Reading a minibinder interface on a capsule export protein

The surface this binder covers is made of several strands, a helical stretch near the C terminus and neighbouring loops, one of them from near the N terminus. It belongs to a putative capsule polysaccharide export outer membrane protein from Sphingomonadales. All structures and binding effects described here are computed, and none is measured.

Target sequence: MQVKNSVFLVLLAGLAGCATLPSNGPTRGQIEKTAQTPGHEASPIQIVPIQTIADVPEADQVAAGLLPELAPPPTDMIGPGDVLDINIYEAGVTLFSAAGGNGGLSQVGASPGVQVQKLPPTRVDDLGDISIPYAGTLHVAGVTTGEVETMIRNSLAGMSQNPQVIVTLNQAITNSIIVGGEVAKPGRLVLQTNRETLSDVIALAGGYRGEAKDLLLRIVRGGQSVDLRINDLVENPKLDVRAYPGDRLTLIDDPRTFSVLGASGRVEQVPFRRSSVSLAEAIATAGGVNPSIGNPAAIFLFRYVRDEQGNEIPMVYHVNMMKTGSYFLAQRFAMRDKDVLYFGNAAANQPSKLIQLISQLFSPILTITAAVQTVQNTN

Starting binder, 65 residues: DEEVEKVLRLIEYLLKRLDPNSPEGKFLKSYEEEYKKQGRFPPLSDKQFVIFIFAGMIVNRKESQ

A model of the two together, with the target as the first chain:
Amino acid sequence: MQVKNSVFLVLLAGLAGCATLPSNGPTRGQIEKTAQTPGHEASPIQIVPIQTIADVPEADQVAAGLLPELAPPPTDMIGPGDVLDINIYEAGVTLFSAAGGNGGLSQVGASPGVQVQKLPPTRVDDLGDISIPYAGTLHVAGVTTGEVETMIRNSLAGMSQNPQVIVTLNQAITNSIIVGGEVAKPGRLVLQTNRETLSDVIALAGGYRGEAKDLLLRIVRGGQSVDLRINDLVENPKLDVRAYPGDRLTLIDDPRTFSVLGASGRVEQVPFRRSSVSLAEAIATAGGVNPSIGNPAAIFLFRYVRDEQGNEIPMVYHVNMMKTGSYFLAQRFAMRDKDVLYFGNAAANQPSKLIQLISQLFSPILTITAAVQTVQNTN
Amino acid sequence: DEEVEKVLRLIEYLLKRLDPNSPEGKFLKSYEEEYKKQGRFPPLSDKQFVIFIFAGMIVNRKESQ
């Protein structure tokens, strides 16, 4: 029950004269009073009038900074599922068996020359181990190929004279990322330098399909997920962070729209035609889509905003475009996806048109309302 | 006629899912009572129409969770 607290807060706000705090609307008590009397002009809910720049909400923040910034690992760091190529060179060495040096046939170097043993492709198992003949089981997860060379050489000491070991990565699953969705070449991408940025990775995957304004890049790193719009990535280089081994990148087709509530009771969905759309642009566009715009003094914008607990709550803004300064404020007011723009027209505000508008805005509600009254009667 | 029944169902659907002491709940209940008194729904001001949409937004968020 917030009524007593709301009245108390309104009284305190009235004493302080907090005209600079748009969230402290002066009409809390008026809102509750108006809710009880239909036809009353005062609003029963908090409607934020856009009258000064302080009333204009801040633009959306991009959350790229939530990804951990980690030092790049060695590109040859080994992990489970990697496949190694191992070559072992053993004692008895002559330099390339210089057969001419002995004055005989080209095979005169059949004396104890360099013995090269190419092991079969060696898979790192789920425990991070490999098995090497005579050297036994070695734990190689988290080390580089050079460290594995040393481990094998040390394990062969005493069994072979001066062994030389070369280890390379045949399949580098550990040093890779998964790229999917709206890219030309989805799949596993091996990082060559571990300095590749998100845009580099998309380019290496053959580029994105579709328009940058409609594409959302989802990045999963460890237990954290961050969404970046491709258009924001292009426009703000600080968002173009490094990819890291184990990342999952998914390009999702997620076109943005806002809705226009018309006097006819129809909802017109208007796509974002640019990366950034102002309220002023949205109003102008709505005039082209809905020629019966209604009262320019009674323009309302509905959206969901997040409160301090992270819950989404509805918010309503009121713009009077008959005021000279309102146009400039509307130019600074950024539209968000799924915003609803209502042009007031009290002469056409029949309650029956609510069914059409509510169902078009919130499709499940109309279907449920009709079905519940007919089939389940759970009301 | 049929439209009126749909509006009544919408109001009842919303009221069942709203705090009855909220500004939007109180308004919807009062608006339903005006229908019972007059035999028809009175026209809505722009601000009253906004309250209906706002109520729909609240309920829609709850049902989408």
């Amino acid at each position: 029950m917030q009524v007593k607290n709301s009245v108390f807060l309104v009284l305190l706000a009235g004493l302080a004269g907090c005209a600079t705090l748009p969230s402290n609307g002066p009409t809390r008590g008026q809102i509750e009073k108006t809710a009880q009397t239909p036809g009353h002009e005062a609003s029963p809910i908090q409607i934020v009038p856009i009258q000064t720049i302080a009333d204009v909400p801040e633009a959306d923040q991009v959350a790229a900074g939530l990804l951990p910034e980690l030092a790049p690992p060695p590109t040859d760091m080994i992990g489970p599922g990697d496949v190694l190529d191992i070559n072992i060179y053993e004692a008895g060495v002559t330099l390339f068996s210089a057969a001419g040096g002995n004055g005989g046939l080209s095979q005169v170097g059949a004396s104890p020359g360099v013995q090269v043993q190419k092991l079969p492709p060696t898979r790192v198992d789920d425990l991070g181990d490999i098995s090497i003949p005579y050297a036994g089981t070695l734990h190689v997860a988290g080390v580089t190929t050079g460290e594995v060379e040393t481990m094998i050489r040390n394990s062969l000491a005493g069994m072979s004279q001066n062994p030389q070991v070369i280890v390379t990565l045949n399949q580098a699953i550990t040093n890779s990322i998964i790229v999917g969705g709206e890219v030309a070449k989805p799949g596993r991408l091996v990082l060559q330098t571990n300095r590749e940025t998100l845009s580099d990775v998309i380019a290496l995957a053959g580029g994105y399909r579709g328009e940058a304004k409609d594409l959302l890049l989802r990045i999963v790193r460890g237990g954290q997920s961050v969404d970046l719009r491709i258009n924001d990535l292009v426009e703000n280089p600080k968002l173009d962070v490094r990819a890291y081994p184990g990342d999952r990148l998914t390009l999702i087709d997620d076109p943005r729209t806002f809705s226009v509530l018309g006097a006819s009771g129809r909802v017109e969905q208007v796509p974002f035609r640019r990366s950034s759309v102002s309220l002023a642009e949205a109003i102008a566009t709505a005039g082209g889509v809905n020629p019966s715009i209604g009262n320019p003094a009674a323009i309302f914008l509905f959206r969901y905003v997040r409160d301090e607990q992270g819950n989404e709550i509805p918010m309503v803004y009121h713009v009077n475009m008959m005021k000279t300064g309102s146009y400039f404020l509307a130019q600074r007011f950024a539209m968000r996806d799924k915003d609803v723009l209502y042009f007031g027209n009290a002469a056409a505000n029949q309650p029956s048109k609510l069914i059409q508008l509510i169902s078009q805005l919130f499709s499940p509600i109309l279907t449920i309302t009709a079905a519940v009254q007919t089939v389940q009667n759970t009301n | 006629d049929e439209e009126v029944e749909k509006v009544l169902r919408l109001i009842e659907y919303l009221l069942k899912r709203l705090d009855p002491n909220s500004p939007e709940g109180k308004f919807l209940k009062s608006y339903e009572e005006e229908y019972k008194k007059q035999g028809r729904f009175p026209p809505l001001s722009d601000k009253q129409f906004v309250i209906f949409i706002f109520a729909g937004m609240i309920v829609n968020r709850k049902e989408s969770q």

The binder's third helix lies across target strand residues F300, F302 and V316, while its first helix meets target L354, I355 and I358. Substitutions are always in the binder, and each design is built on and compared with the baseline, the best design so far.

Design 1. With L to E at position 10 and F to Y at position 54, computed binding stays about level. In the first helix, binder L10 touches target L354, I355 and I358; the glutamate keeps only I355 and reaches L366 as the pose shifts. In the third helix, tyrosine keeps the phenylalanine's contacts with target I45, P314 and V316. The substitutions may each be neutral or may offset one another, and neither is kept.

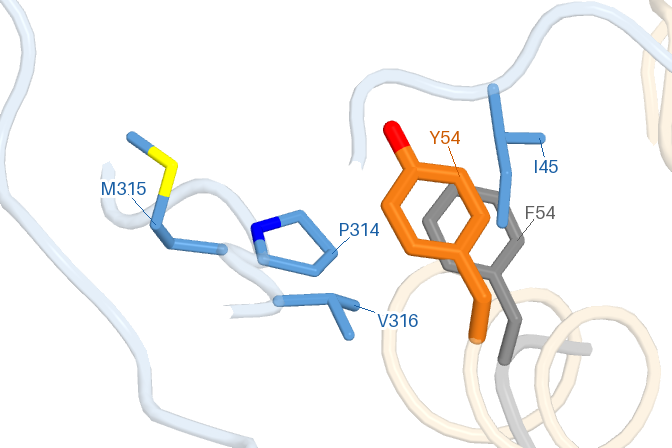
F to Y at position 54 beside target I45, P314 and V316, with the old side chain gray, the new one orange and target residues blue. Here and below, any dashes link polar atoms that lie close in one sampled model; the discussion ignores those that don't recur across predictions.

Design 2. M to Q at position 57 and N to Q at position 60 send computed binding sharply down. No reliable pose emerges, so only the old contacts can guide us. Binder M57 nestles among target F302, R303, Y304, P314 and F362, and N60 also touches F362. A polar amide probably suits this largely nonpolar pocket less than methionine does, though the longer side chain at 60 may share the blame.

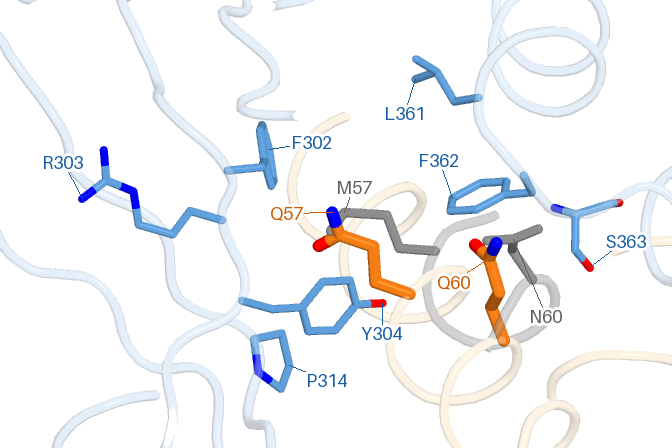
M to Q at position 57 and N to Q at position 60, near target F302, Y304, P314 and F362.

Design 3. For I to L at position 53 with F to Q at position 54, the predicted effect is strongly negative. The model cannot place this binder with confidence. In the baseline, binder I53 rests on target F302, and F54 covers I45, P314 and V316. Leucine preserves hydrophobic character, so replacing the ring with a polar chain is the likelier cause.

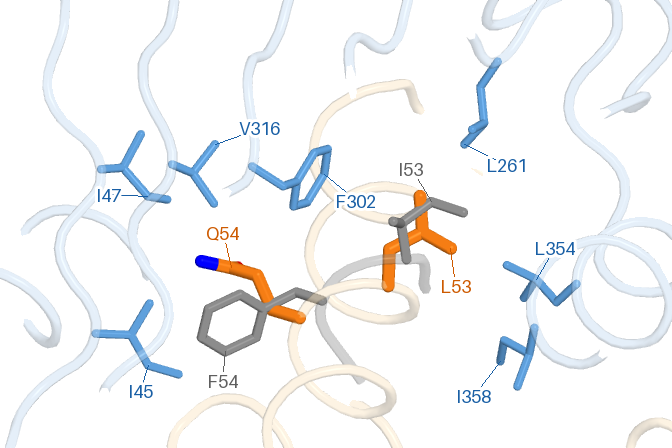
I to L at position 53 and F to Q at position 54, with target I45, F302 and V316.

Design 4. Computed binding goes up with S to T at position 22 and F to Y at position 27. Neither serine nor threonine at loop position 22 makes lasting contact with the target. In the second helix, binder F27 has no stable partner either, but Y27 lies against target P44. Aromatic rings stack well on proline, which may explain the gain, although the threonine could contribute indirectly. This design becomes the baseline.

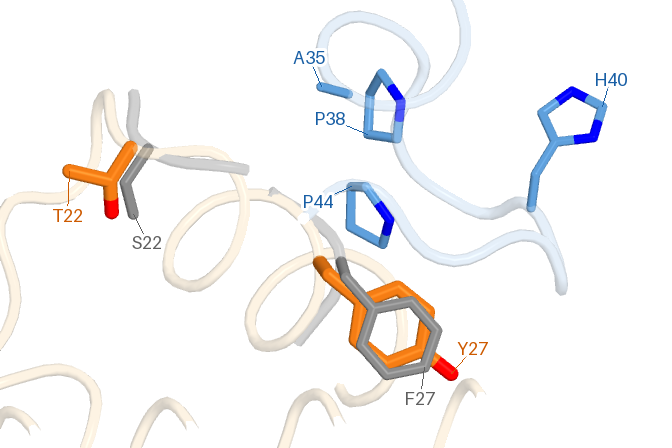
F to Y at position 27 and S to T at position 22, near target P38, H40 and P44.

Design 5. I to T at position 51 joins F to Y at position 54, and the predicted effect is positive. Binder I51 touches target P44 and I45, while the smaller threonine touches only P44. Binder Y54 retains the ring's contacts with target I45, P314 and V316, and binder L44 gains contact with target L354. These small rearrangements do not clearly explain the gain. The same tyrosine brought no net change in design 1, with a different companion, so the credit stays with the pair. Both substitutions enter the baseline.

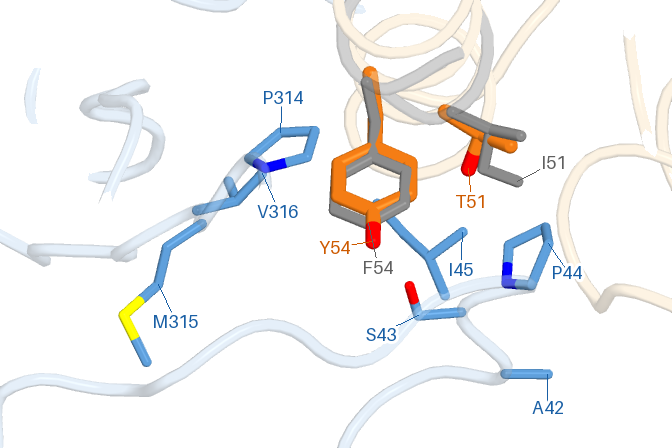
F to Y at position 54 and I to T at position 51, beside target P44, I45, P314 and V316.

Design 6. After D to S at position 1 and P to E at position 23, computed binding goes down. Position 1 has no regular target contact in either form. Binder P23, in the second helix, sits against target I45, whereas glutamate only grazes P44 and I45. Binder N60 also loses its hydrogen bond to target Y304. A flexible, charged chain plausibly fits this nonpolar loop patch less well than a compact ring. The baseline stands.

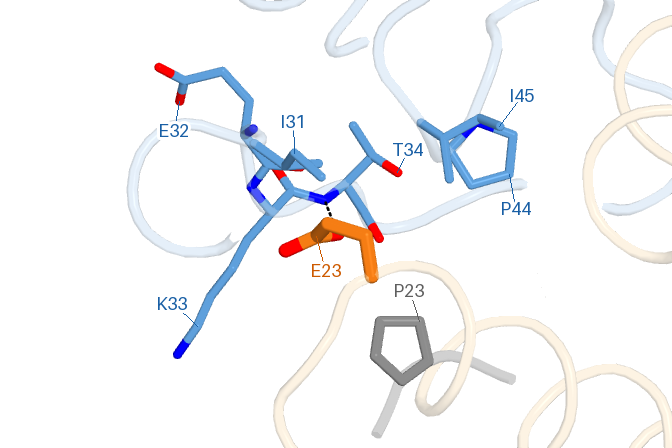
P to E at position 23, near target I31, P44 and I45.

Design 7. K to E at position 47 and G to V at position 56 leave computed binding essentially unchanged. In the third helix, binder K47 forms a salt bridge with target E41 and touches S43, I47 and F300. Glutamate gives up the bridge and touches target P38 and S43. Valine reaches target I358 and F362, where glycine only brushes F362. Added packing might balance the lost charge pair, or neither may matter much. Neither substitution is carried forward.

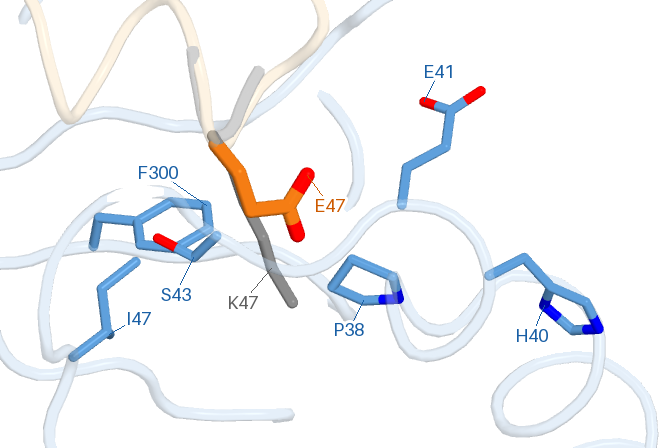
K to E at position 47, among target P38, E41, S43 and F300.

Design 8. The predicted effect of E to D at position 3 with K to E at position 47 is neutral. The shorter aspartate still touches target S352. Binder E47 meets target S43 and I47, again without the bridge to target E41. Since the charge reversal is tolerated here without the valine, the bridge appears dispensable, perhaps because water competes for such charges. The baseline is unchanged.

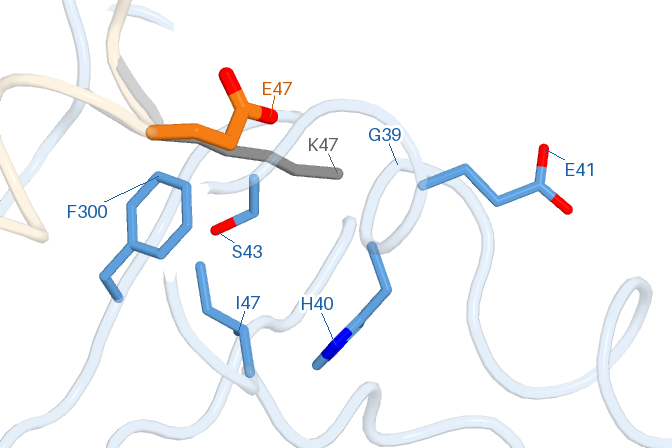
K to E at position 47, with target E41, S43, I47 and F300.

Design 9. Pairing K to E at position 16 with G to V at position 56 makes computed binding go down steeply. Neither residue at 16 holds a target contact, and this time neither does the valine. The pose shifts, and the first helix loses contacts with target I355, I358 and L366. The valine was tolerated in design 7, so the charge reversal or the combination is suspect, but the contacts do not show why the binder moves.

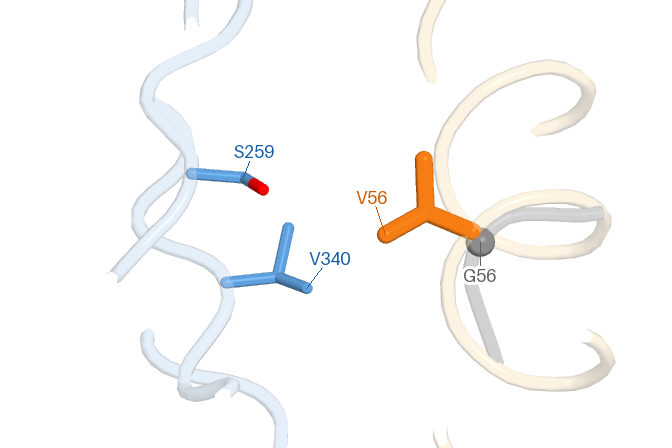
G to V at position 56 near target S259 and V340, with the old binder laid onto the new pose.

Design 10. F to E at position 41 and D to Q at position 46 have a negative predicted effect. In the binder's loop, glutamate keeps the phenylalanine's contact with target P351 and adds a hydrogen bond to the backbone of S352. At the start of the third helix, binder D46 hydrogen-bonds to target N349 and the backbone of N345 and A346. Glutamine loses these bonds and touches only G344, probably because it is too long for this tight loop. Losing the ring at 41 may also contribute.

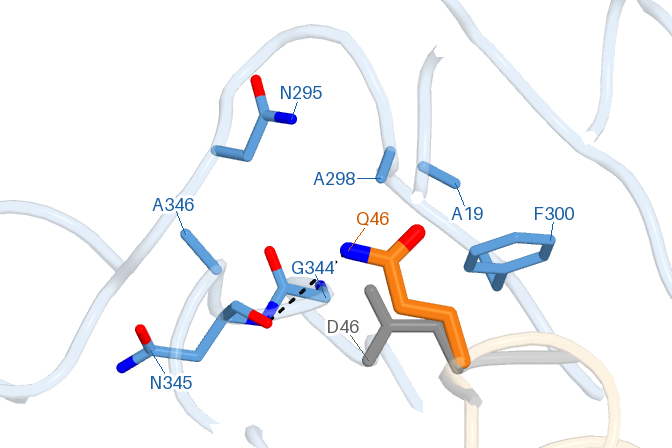
D to Q at position 46 near target G344, N345 and A346, with the old binder laid onto the new pose.

Design 11. Computed binding holds roughly steady with P to D at position 42 and D to N at position 46. Loop position 42 only skims target P351, before and after. Asparagine, about the size of aspartate, keeps the hydrogen bonds to target N349 and the N345 backbone, though not to A346. Read alongside design 10, this suggests that length and hydrogen bonding matter more at 46 than charge. The baseline stays.

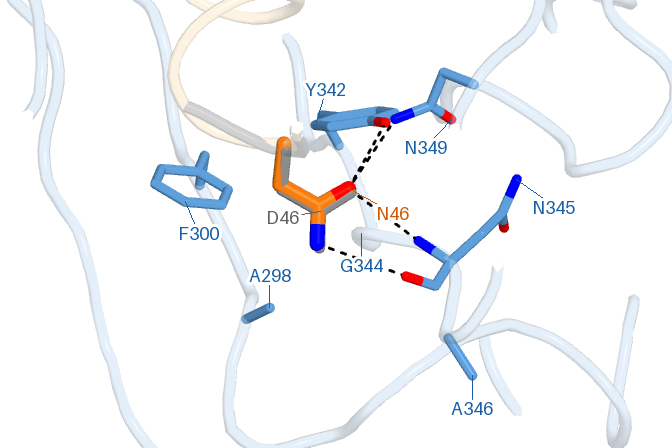
D to N at position 46, beside target G344, N345, A346 and N349.

Design 12. With V to L at position 7 and Y to L at position 54, computed binding goes down a long way. Binder V7 touches target P351 and I355, but leucine touches only I355. At 54, leucine keeps target P314 and V316 and loses I45. As in design 3, a large predicted loss accompanies removal of the ring, which may be needed to span strands and loop. Neither design tests that substitution alone.

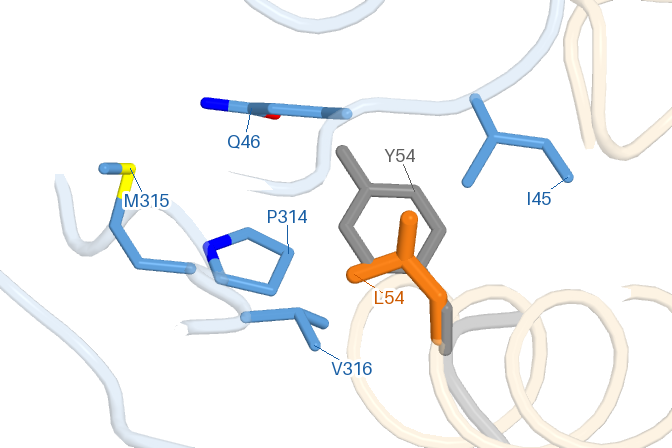
Y to L at position 54, with target I45, P314 and V316.

Design 13. The predicted effect is strongly negative for K to Y at position 47 with G to V at position 56. Tyrosine trades the salt bridge for packing against target H40 and a hydrogen bond to H318, while valine touches target I358 and F362. The pose shifts, separating binder L44 from target L354 and binder T51 from target P44. Design 7 tolerates both the valine and the missing bridge, so the tyrosine's bulk, perhaps together with the valine's, may be displacing the helix.

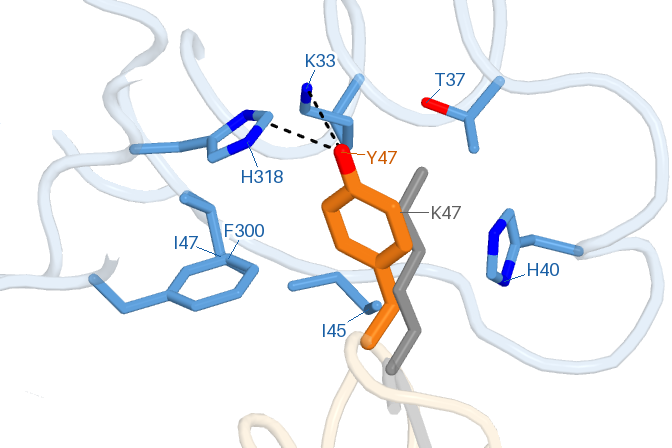
K to Y at position 47, among target H40, I47, F300 and H318.

Design 14. L to F at position 10 and F to Y at position 52 drive computed binding far down. Phenylalanine at 10 keeps target I358 but loses L354 and I355. Tyrosine at 52, in the third helix, still touches target L354. Design 1 tolerates glutamate at 10, so lost leucine contacts alone are an unlikely explanation. A rigid ring may crowd the target helix, or the new hydroxyl at 52 may sit poorly in nonpolar surroundings.

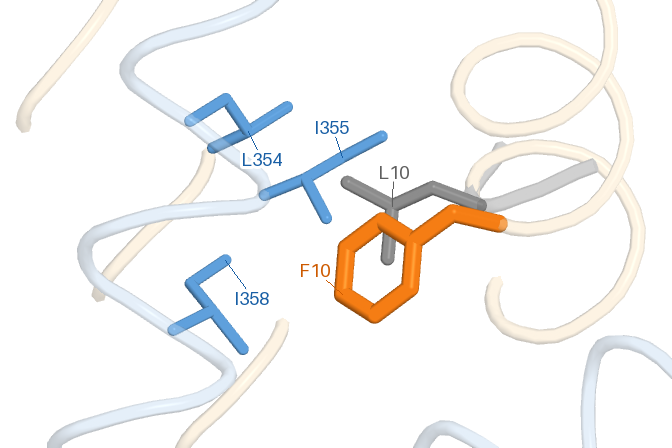
L to F at position 10, against target L354, I355 and I358.

Design 15. For E to F at position 2 with I to F at position 53, computed binding shows no clear change. Position 2 makes no consistent target contact either way. Binder I53 touches only target F302, whereas phenylalanine also reaches L261, V340, I358, L361 and F362. Elsewhere, binder K6 loses target I355 and binder P23 loses target I45. The hydrophobic pocket seems to have room for a ring, but filling it brings no net predicted gain here, and neither substitution is kept.

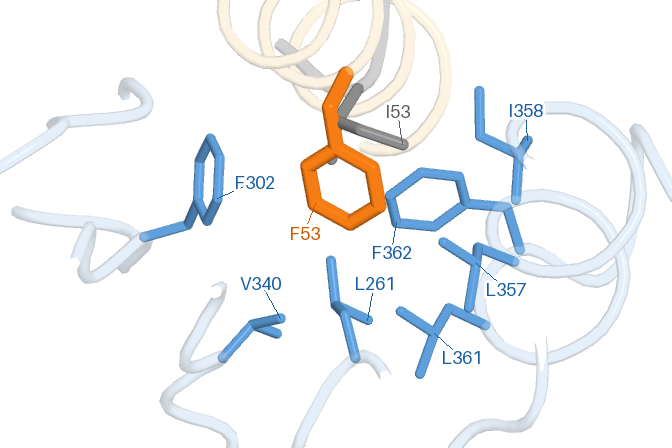
I to F at position 53, surrounded by target L261, F302, V340, I358, L361 and F362.

The best overall is design 5, which carries T22, Y27, T51 and Y54. Its computed binding is above that of the starting binder, and its interface is modelled with confidence.

Final binder: DEEVEKVLRLIEYLLKRLDPNTPEGKYLKSYEEEYKKQGRFPPLSDKQFVTFIYAGMIVNRKESQ

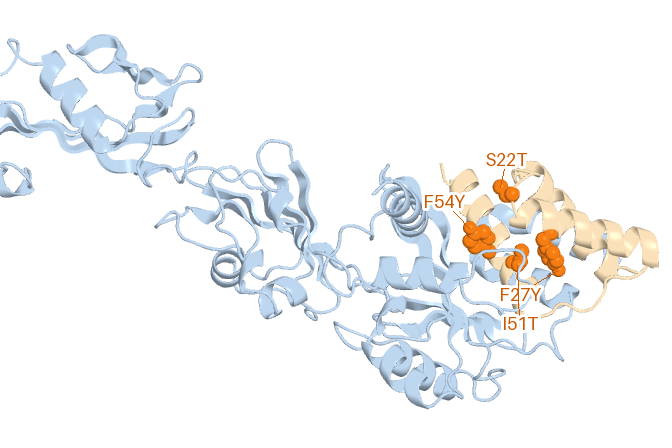
The whole final complex, with the target pale blue, the binder pale orange and side chains that differ from the start as orange spheres.

The predictions favor a binder whose third helix carries the interface, though paired substitutions make each preference an inference. They favor an aromatic ring at binder position 54 across target I45, P314 and V316, methionine at 57 among target F302, Y304 and F362, and a short hydrogen-bonding residue, D or N, at 46. Binder F49 and V50, never varied, supply further nonpolar packing, and position 53 accepts I or F. Along the target loop at P44 and I45, the favored binder residues are P23, Y27 and T51, while the salt bridge from binder K47 looks optional.

The substitutions to avoid are those that accompany predicted losses: glutamine at 46, 54 or 57, leucine at 54, glutamate at 16 or 23, and bulky rings at 10 or 47. Their companions, including leucine at 7, tyrosine at 52 and valine at 56, also call for caution, especially where the pose shifts.